Designing a minibinder for a YceI-like domain protein

The target is a lipid/polyisoprenoid-binding YceI-like domain-containing protein from Alphaproteobacteria, and the binder is a helical miniprotein of 83 residues.

Target sequence: MFKPRTLLFAILGSLVTLAACSQPSGSWSLNSESSSFSFVSVKNSSVLEASHFGTLTGSVSEDGNAHVAAQTETVETWVDVRNGRMVEHFFQSAQHPQLSVDTQIDLEAYDDMEIGETRRTELTLTVTIVSTPRTLYADVFVTRAGPDTVIVATAEPVMVDARDFGLGNAVEMLESLAGLDSVSPVAAVSAYLVYER

Starting binder sequence: SDVAAMSVDAAVERARELAEEGEYLQLFNFIKEIKEQANSGGDDSDHLEDIFDAIRAYAEEELDKSEPGLPLDKIAEGILRKS

The site centres on the target's helical residues from N169 to A178, with the loop G179 to D181 just beyond them and E88 and H89 on a neighbouring helix. All structures and binding effects described here are computed predictions rather than measurements.

In the starting binder, helix 2 lays Y24, L25 and F28 across a target patch formed by H89, N169, A170, E172 and M173. Binder N29 and K32 hydrogen-bond to target N169, and K32 also forms a salt bridge with E172. On binder helix 4, K74 and I75 rest against target L177, R81 and K82 bond to the backbone of the target loop, and K82 pairs with target E175. Each candidate is made from the running best and compared with it.

1. The mutation G78->S adds a small polar side chain to binder helix 4, where glycine just grazes target S176. The variant is predicted to bind the target far worse, and the starting design stays. No reliable bound arrangement emerges. A plausible reason is that the helices approach too closely here to leave room for a side chain.

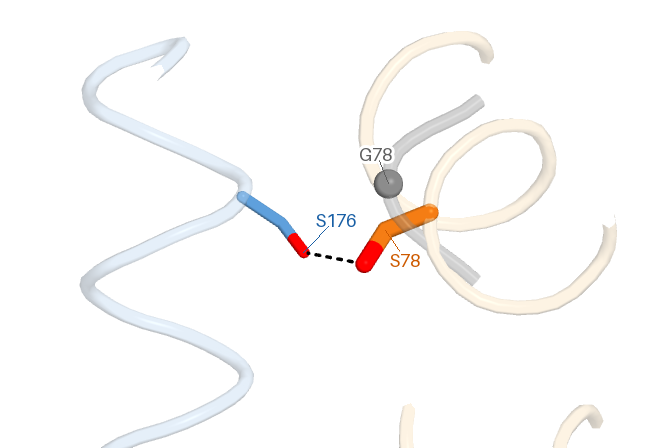
G78->S beside target S176, with the old residue in gray, the new one in orange and target residues in blue. Throughout, dashed lines are the polar contacts of just the one model drawn; only those that persist from model to model count as bonds in the text.

2. This candidate combines G22->A, in a binder loop that brushes target E88 and H89, with F28->I, whose original ring lies against target N169, E172 and M173. Predicted affinity is greatly reduced, so neither mutation is kept. The binder's placement becomes uncertain. Branched isoleucine may be a poor substitute for a broad, flat ring, although the loop mutation could also contribute.

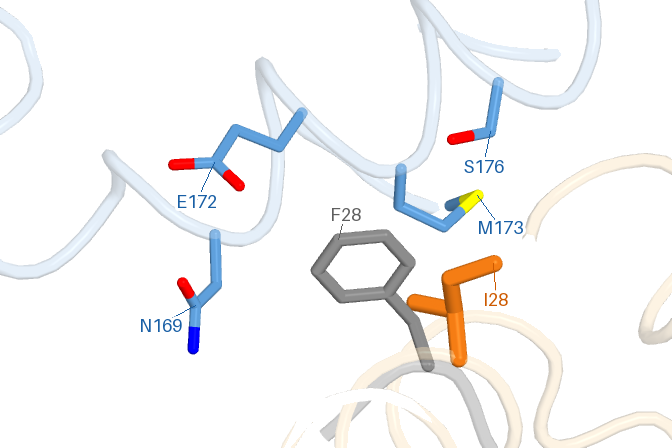
F28->I overlaid on the earlier design's pose, with target N169, E172, M173 and S176.

3. G22->E puts an acid in the binder loop near target E88 and H89, while R81->K replaces a helix 4 arginine that hydrogen-bonds to the backbone of target L180. Computationally, this binder compares favorably with the running best and takes its place, carrying both mutations forward. The contacts do not explain the gain: E22 sits near the like charge of target E88, and K81 has no steady partner in this model. Neither mutation can be credited alone.

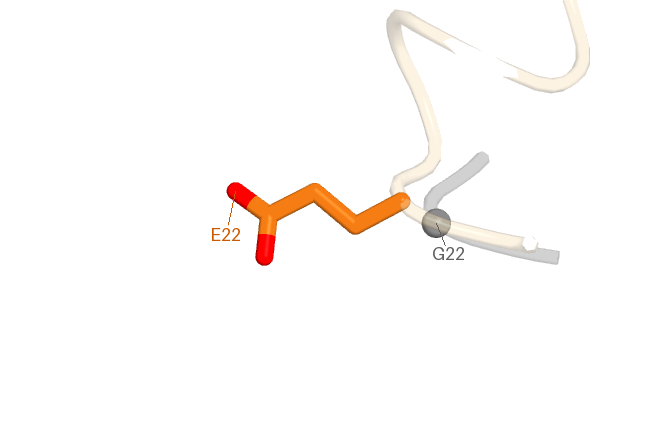
G22->E, with no target residue close enough to be drawn.

4. Y24->S and N29->Q both alter binder helix 2. In the running best, Y24 nestles against target H89, M173 and L177, and N29 hydrogen-bonds to target N169. The predicted change in binding is a large decrease, and the pair is dropped. The model finds no dependable way to dock it. Serine probably leaves much of the ring's space empty, and the longer glutamine may misplace its amide, but the two effects cannot be separated.

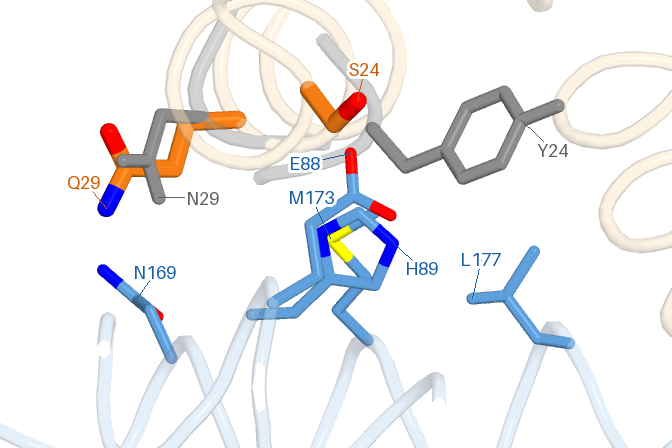
Y24->S and N29->Q with target E88, H89, N169, M173 and L177.

5. E49->R reverses a charge on binder helix 3, at a position without steady target contact, and K82->R changes the helix 4 partner of target E175. With these mutations, the binder is expected to hold the target far more loosely, so the running best stands. The modelled complex is too uncertain to interpret. Arginine keeps the positive charge at position 82, so its different shape, the reversal at 49, or both may be responsible.

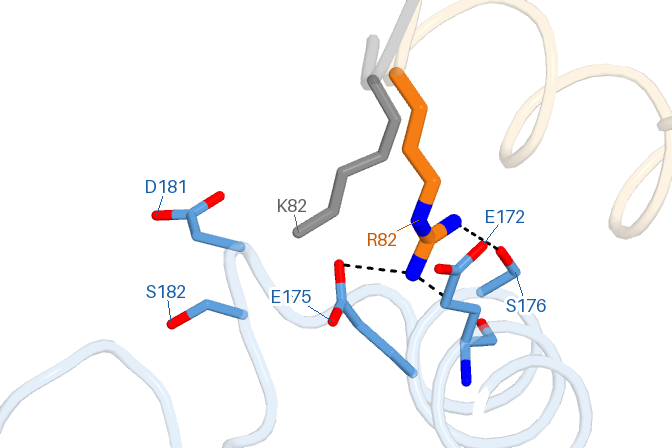
K82->R with target E172, E175, S176, D181 and S182.

6. E60->K swaps an acid for a base on binder helix 3, where E60 has no lasting contact with the target. The computed verdict is that binding worsens, and E60 is retained. K60 makes no steady contact either, though binder P71 now settles against target L177. These contacts do not account for the loss, which might reflect a change in the binder's overall charge or internal interactions.

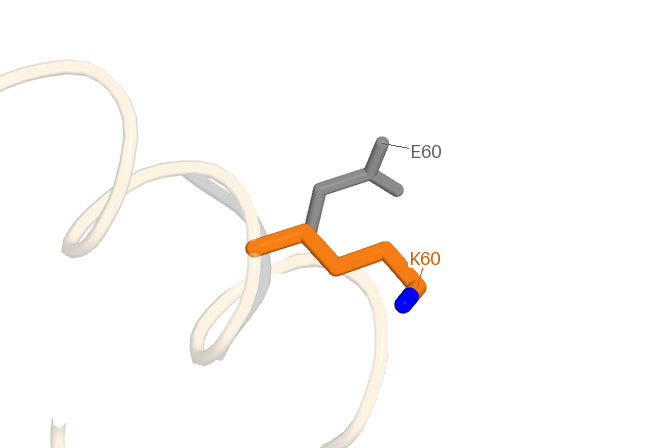
E60->K, with no target residue near enough to appear.

7. L25->N puts a polar amide on binder helix 2, where leucine fits against target N169, A170 and M173. The variant is predicted to bind much worse and is set aside. It has no convincing bound position. Because this mutation comes alone, it points directly at position 25: the nonpolar surfaces of target A170 and M173 probably suit leucine, whereas asparagine would have to shed water for little return.

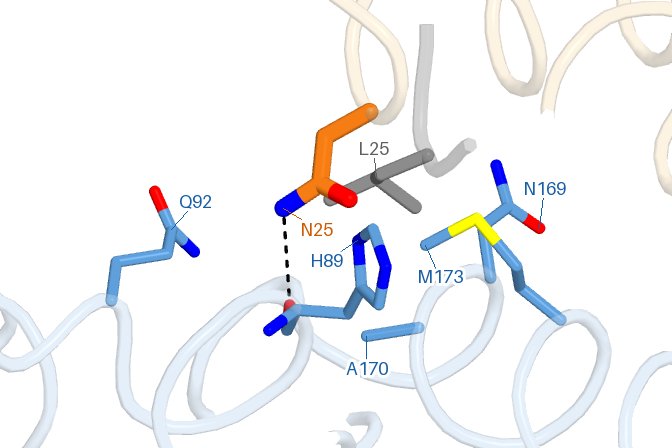
L25->N with target H89, Q92, N169, A170 and M173.

8. K74->R exchanges one long, positive side chain for another on binder helix 4, where lysine leans on target L177. Predicted affinity improves, and this candidate becomes the running best. R74 keeps the packing and adds a hydrogen bond to the backbone of L177, while binder P71 also comes against that leucine. Backbone carbonyls near the end of a helix often have spare bonding capacity, so arginine's guanidinium group likely finds a good partner here.

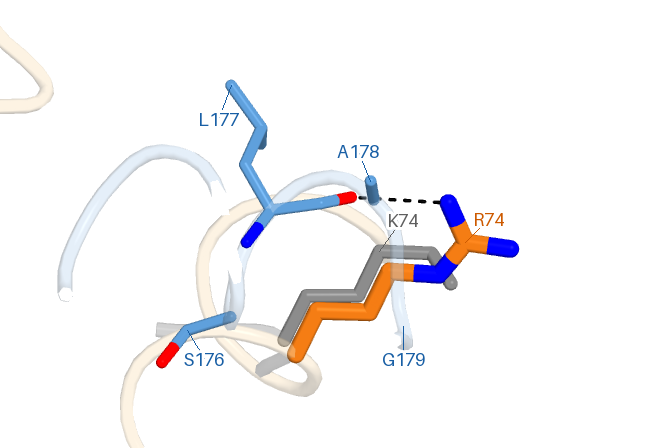
K74->R with target S176, L177, A178 and G179.

9. R74->G removes the binder side chain that both covers target L177 and bonds to its backbone. Computationally, the result compares very unfavorably with the running best, so R74 stays. The binder can no longer be placed with confidence. Glycine can supply neither side-chain interaction, and its flexibility may also loosen helix 4.

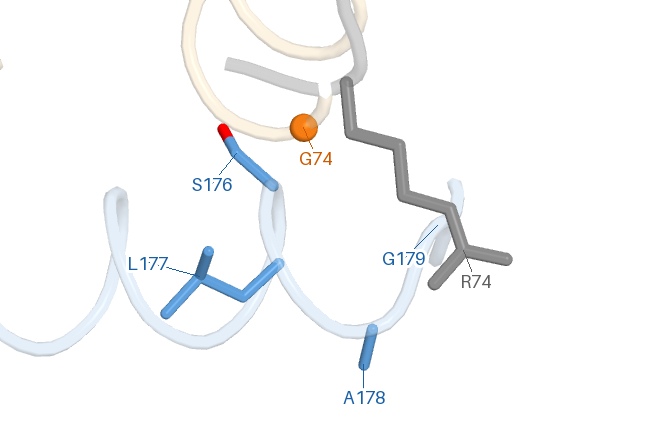
R74->G with target S176, L177, A178 and G179.

10. Y24->H puts a smaller, more polar ring where the binder meets target H89, M173 and L177. It comes with I75->N, at a helix 4 position that now only skims target M173 and S176. Predicted binding shows a large decrease, and both are discarded. No trustworthy interface is obtained. Each mutation reduces the nonpolar surface facing target M173, which suggests a shared cause without showing which matters more.

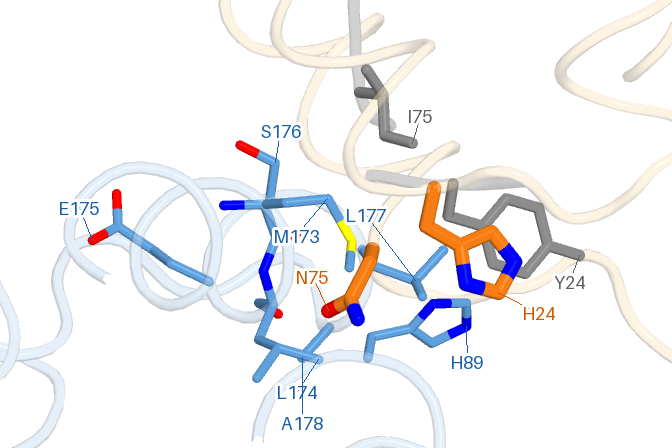
Y24->H and I75->N overlaid on the earlier design's pose, with target H89 and M173 through A178.

11. Y24->F removes the hydroxyl from the binder ring beside target H89, M173 and L177, and I75->V trims a carbon from the side chain lightly touching target M173 and S176. With both in place, the binder is expected to attach much more loosely, and the running best is unchanged. Its position on the target is unresolved. The hydroxyl may matter, or I75 may support the binder's own packing; the listed contacts do not settle why such conservative mutations cost so much.

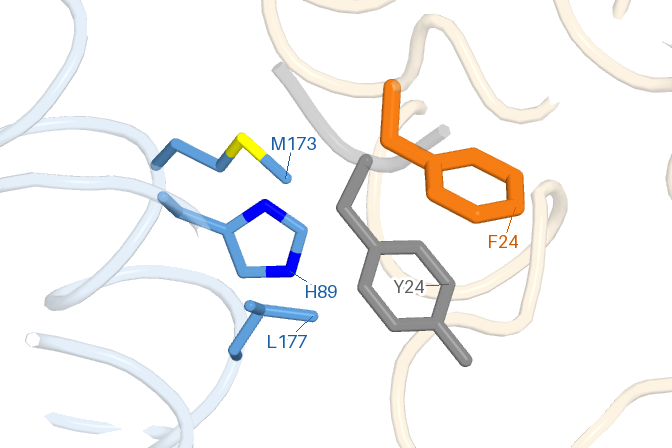
Y24->F with target H89, M173 and L177.

12. L25->I moves the branch point of the binder side chain lying against target N169, A170 and M173. Alongside it, I75->H introduces a polar ring where isoleucine grazes target M173 and S176. The verdict is sharply worsened predicted binding, so neither is adopted. The model offers no firm docking arrangement. Isoleucine is hydrophobic too, so any cost at position 25 probably comes from shape, but histidine at 75 could also explain the result.

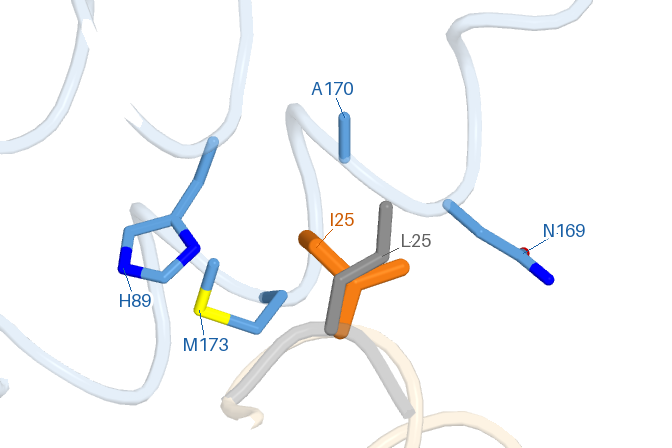
L25->I overlaid on the earlier design's pose, with target H89, N169, A170 and M173.

13. L25->V shortens the binder's reach toward target N169, A170 and M173, while G78->Q adds a long side chain where glycine brushes target S176. This variant is predicted to bind far worse and is not carried forward. Its contacts cannot be read reliably. Crowding at position 78 would agree with candidate 1, and valine may additionally leave a gap at 25.

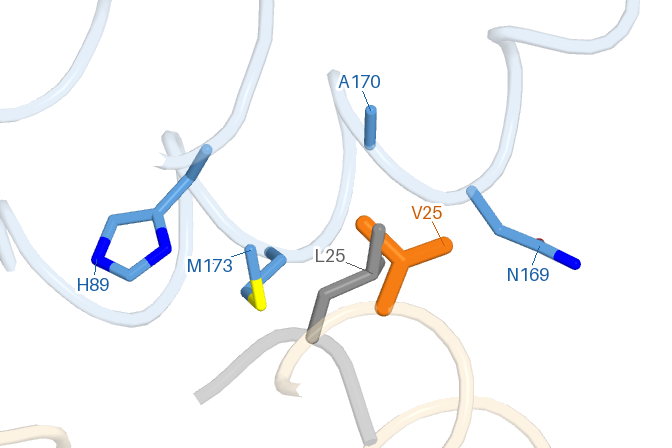
L25->V with target H89, N169, A170 and M173.

14. E36->D shortens an acid on binder helix 2 that has no steady target partner, and P71->N replaces the helix 4 proline resting on target L177. Computed affinity is much reduced, leaving the running best in place. No well-defined complex is predicted. Proline offers both a nonpolar ring and a constrained backbone, so its loss is a plausible cause, though an effect of D36 cannot be excluded.

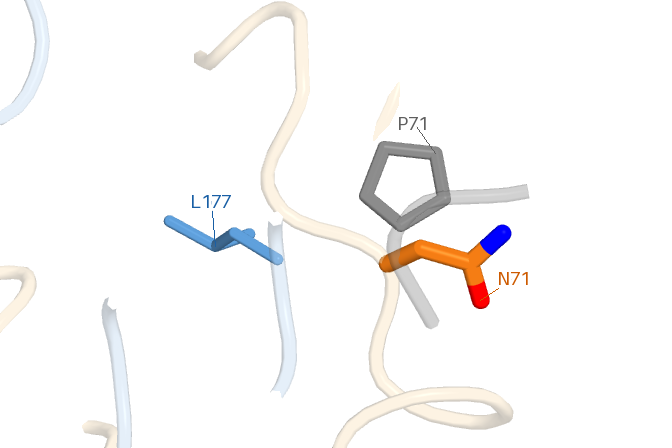
P71->N with target L177.

15. F28->E substitutes an acid for the binder ring that spans target N169, E172 and M173. In the computation, this binder fares far worse than the running best, and F28 is kept. The bound geometry is left in doubt. Glutamate likely carries a double penalty, giving up broad nonpolar packing while bringing a negative charge close to target E172.

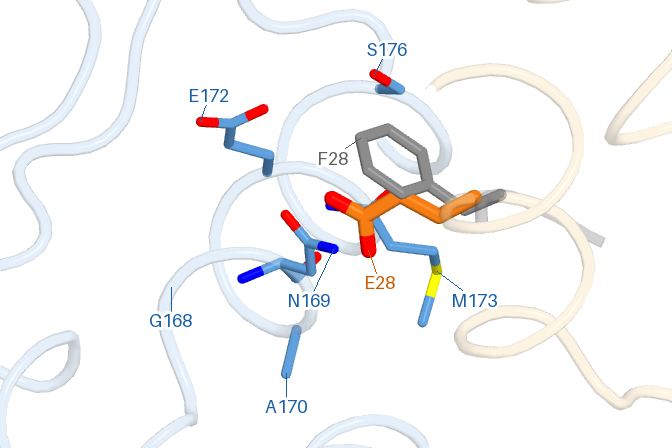
F28->E overlaid on the earlier design's pose, with target residues including N169, A170, E172 and M173.

16. E22->G restores the starting residue in the binder loop, where glutamate now lightly touches target E88 and H89. F28->H changes the ring lying over target N169, E172 and M173. Predicted binding decreases steeply, and the candidate is dropped. The model cannot settle on a placement. Histidine may be too small and polar for this patch, but the loss of E22 may share the responsibility.

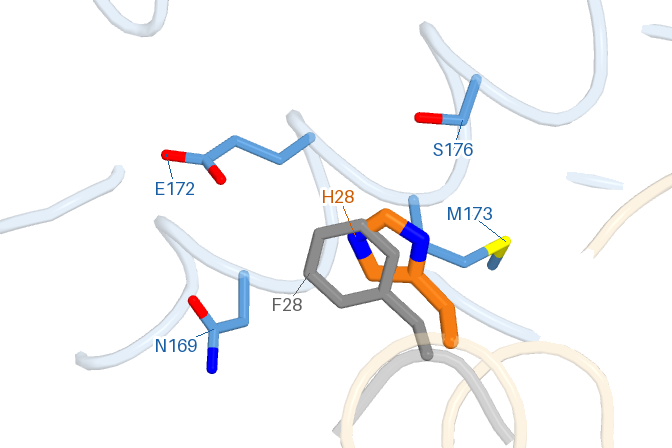
F28->H overlaid on the earlier design's pose, with target N169, E172, M173 and S176.

17. F28->Y adds a hydroxyl to the binder ring against target N169, E172 and M173. K32->Q neutralizes the helix 2 lysine that hydrogen-bonds to target N169 and forms a salt bridge with E172. With this pair, the binder is expected to bind more loosely, so the running best stays. Y28 preserves the packing and gains a hydrogen bond to target E172, while Q32 keeps the bond to N169 but loses the salt bridge. The new neutral bond may not make up for the lost charge pair, although neither mutation is tested alone.

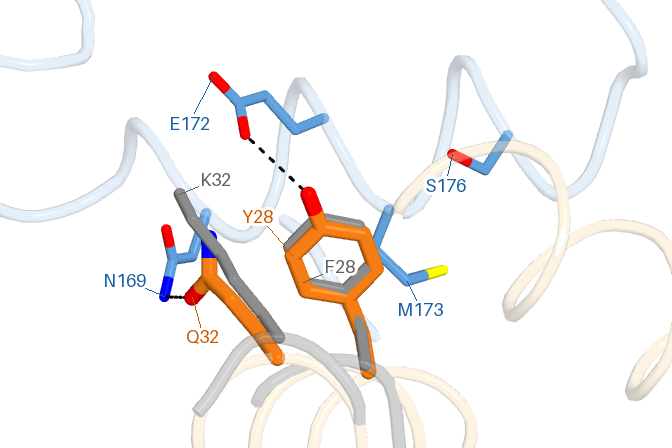
F28->Y and K32->Q with target N169, E172, M173 and S176.

The best design overall is candidate 8, which carries G22->E, K74->R and R81->K. It is predicted to bind far better than the start, and its interface is modelled with confidence. In this model, binder K81 joins K82 in pairing with target E175 and also hydrogen-bonds to the backbone of target L180 and D181.

Final binder sequence: SDVAAMSVDAAVERARELAEEEEYLQLFNFIKEIKEQANSGGDDSDHLEDIFDAIRAYAEEELDKSEPGLPLDRIAEGILKKS

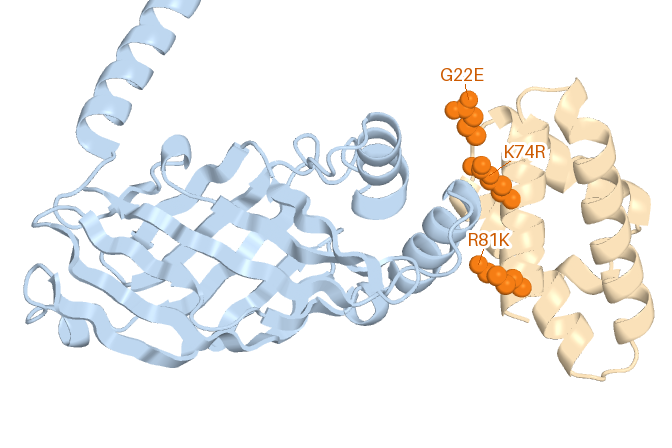
The whole final complex, with the target in pale blue, the binder in pale orange and the side chains that differ from the start (E22, R74 and K81) as orange spheres.

Against this target, the predictions favor a closely fitted, largely nonpolar face on binder helix 2, with Y24, L25 and F28 gathered around target M173. Single mutations support leucine over asparagine at 25 and a ring over an acid at 28, whereas the case for tyrosine at 24 rests on paired mutations. Beside this face, the favored design has an amide at 29 for target N169 and a positive side chain at 32 for target E172.

On binder helix 4, the predictions favor arginine at 74 to pack against target L177 and bond to its backbone, and glycine at 78 opposite target S176. P71, I75 and the lysines at 81 and 82 belong to the favored arrangement, as does E22 in the loop, though their separate contributions are unresolved. The changes to avoid are putting small polar or charged residues in the nonpolar face, adding bulk at 78, stripping the side chain from 74 and reversing the charge at 60. Even conservative swaps deserve caution here, since similar chemistry does not always preserve predicted binding.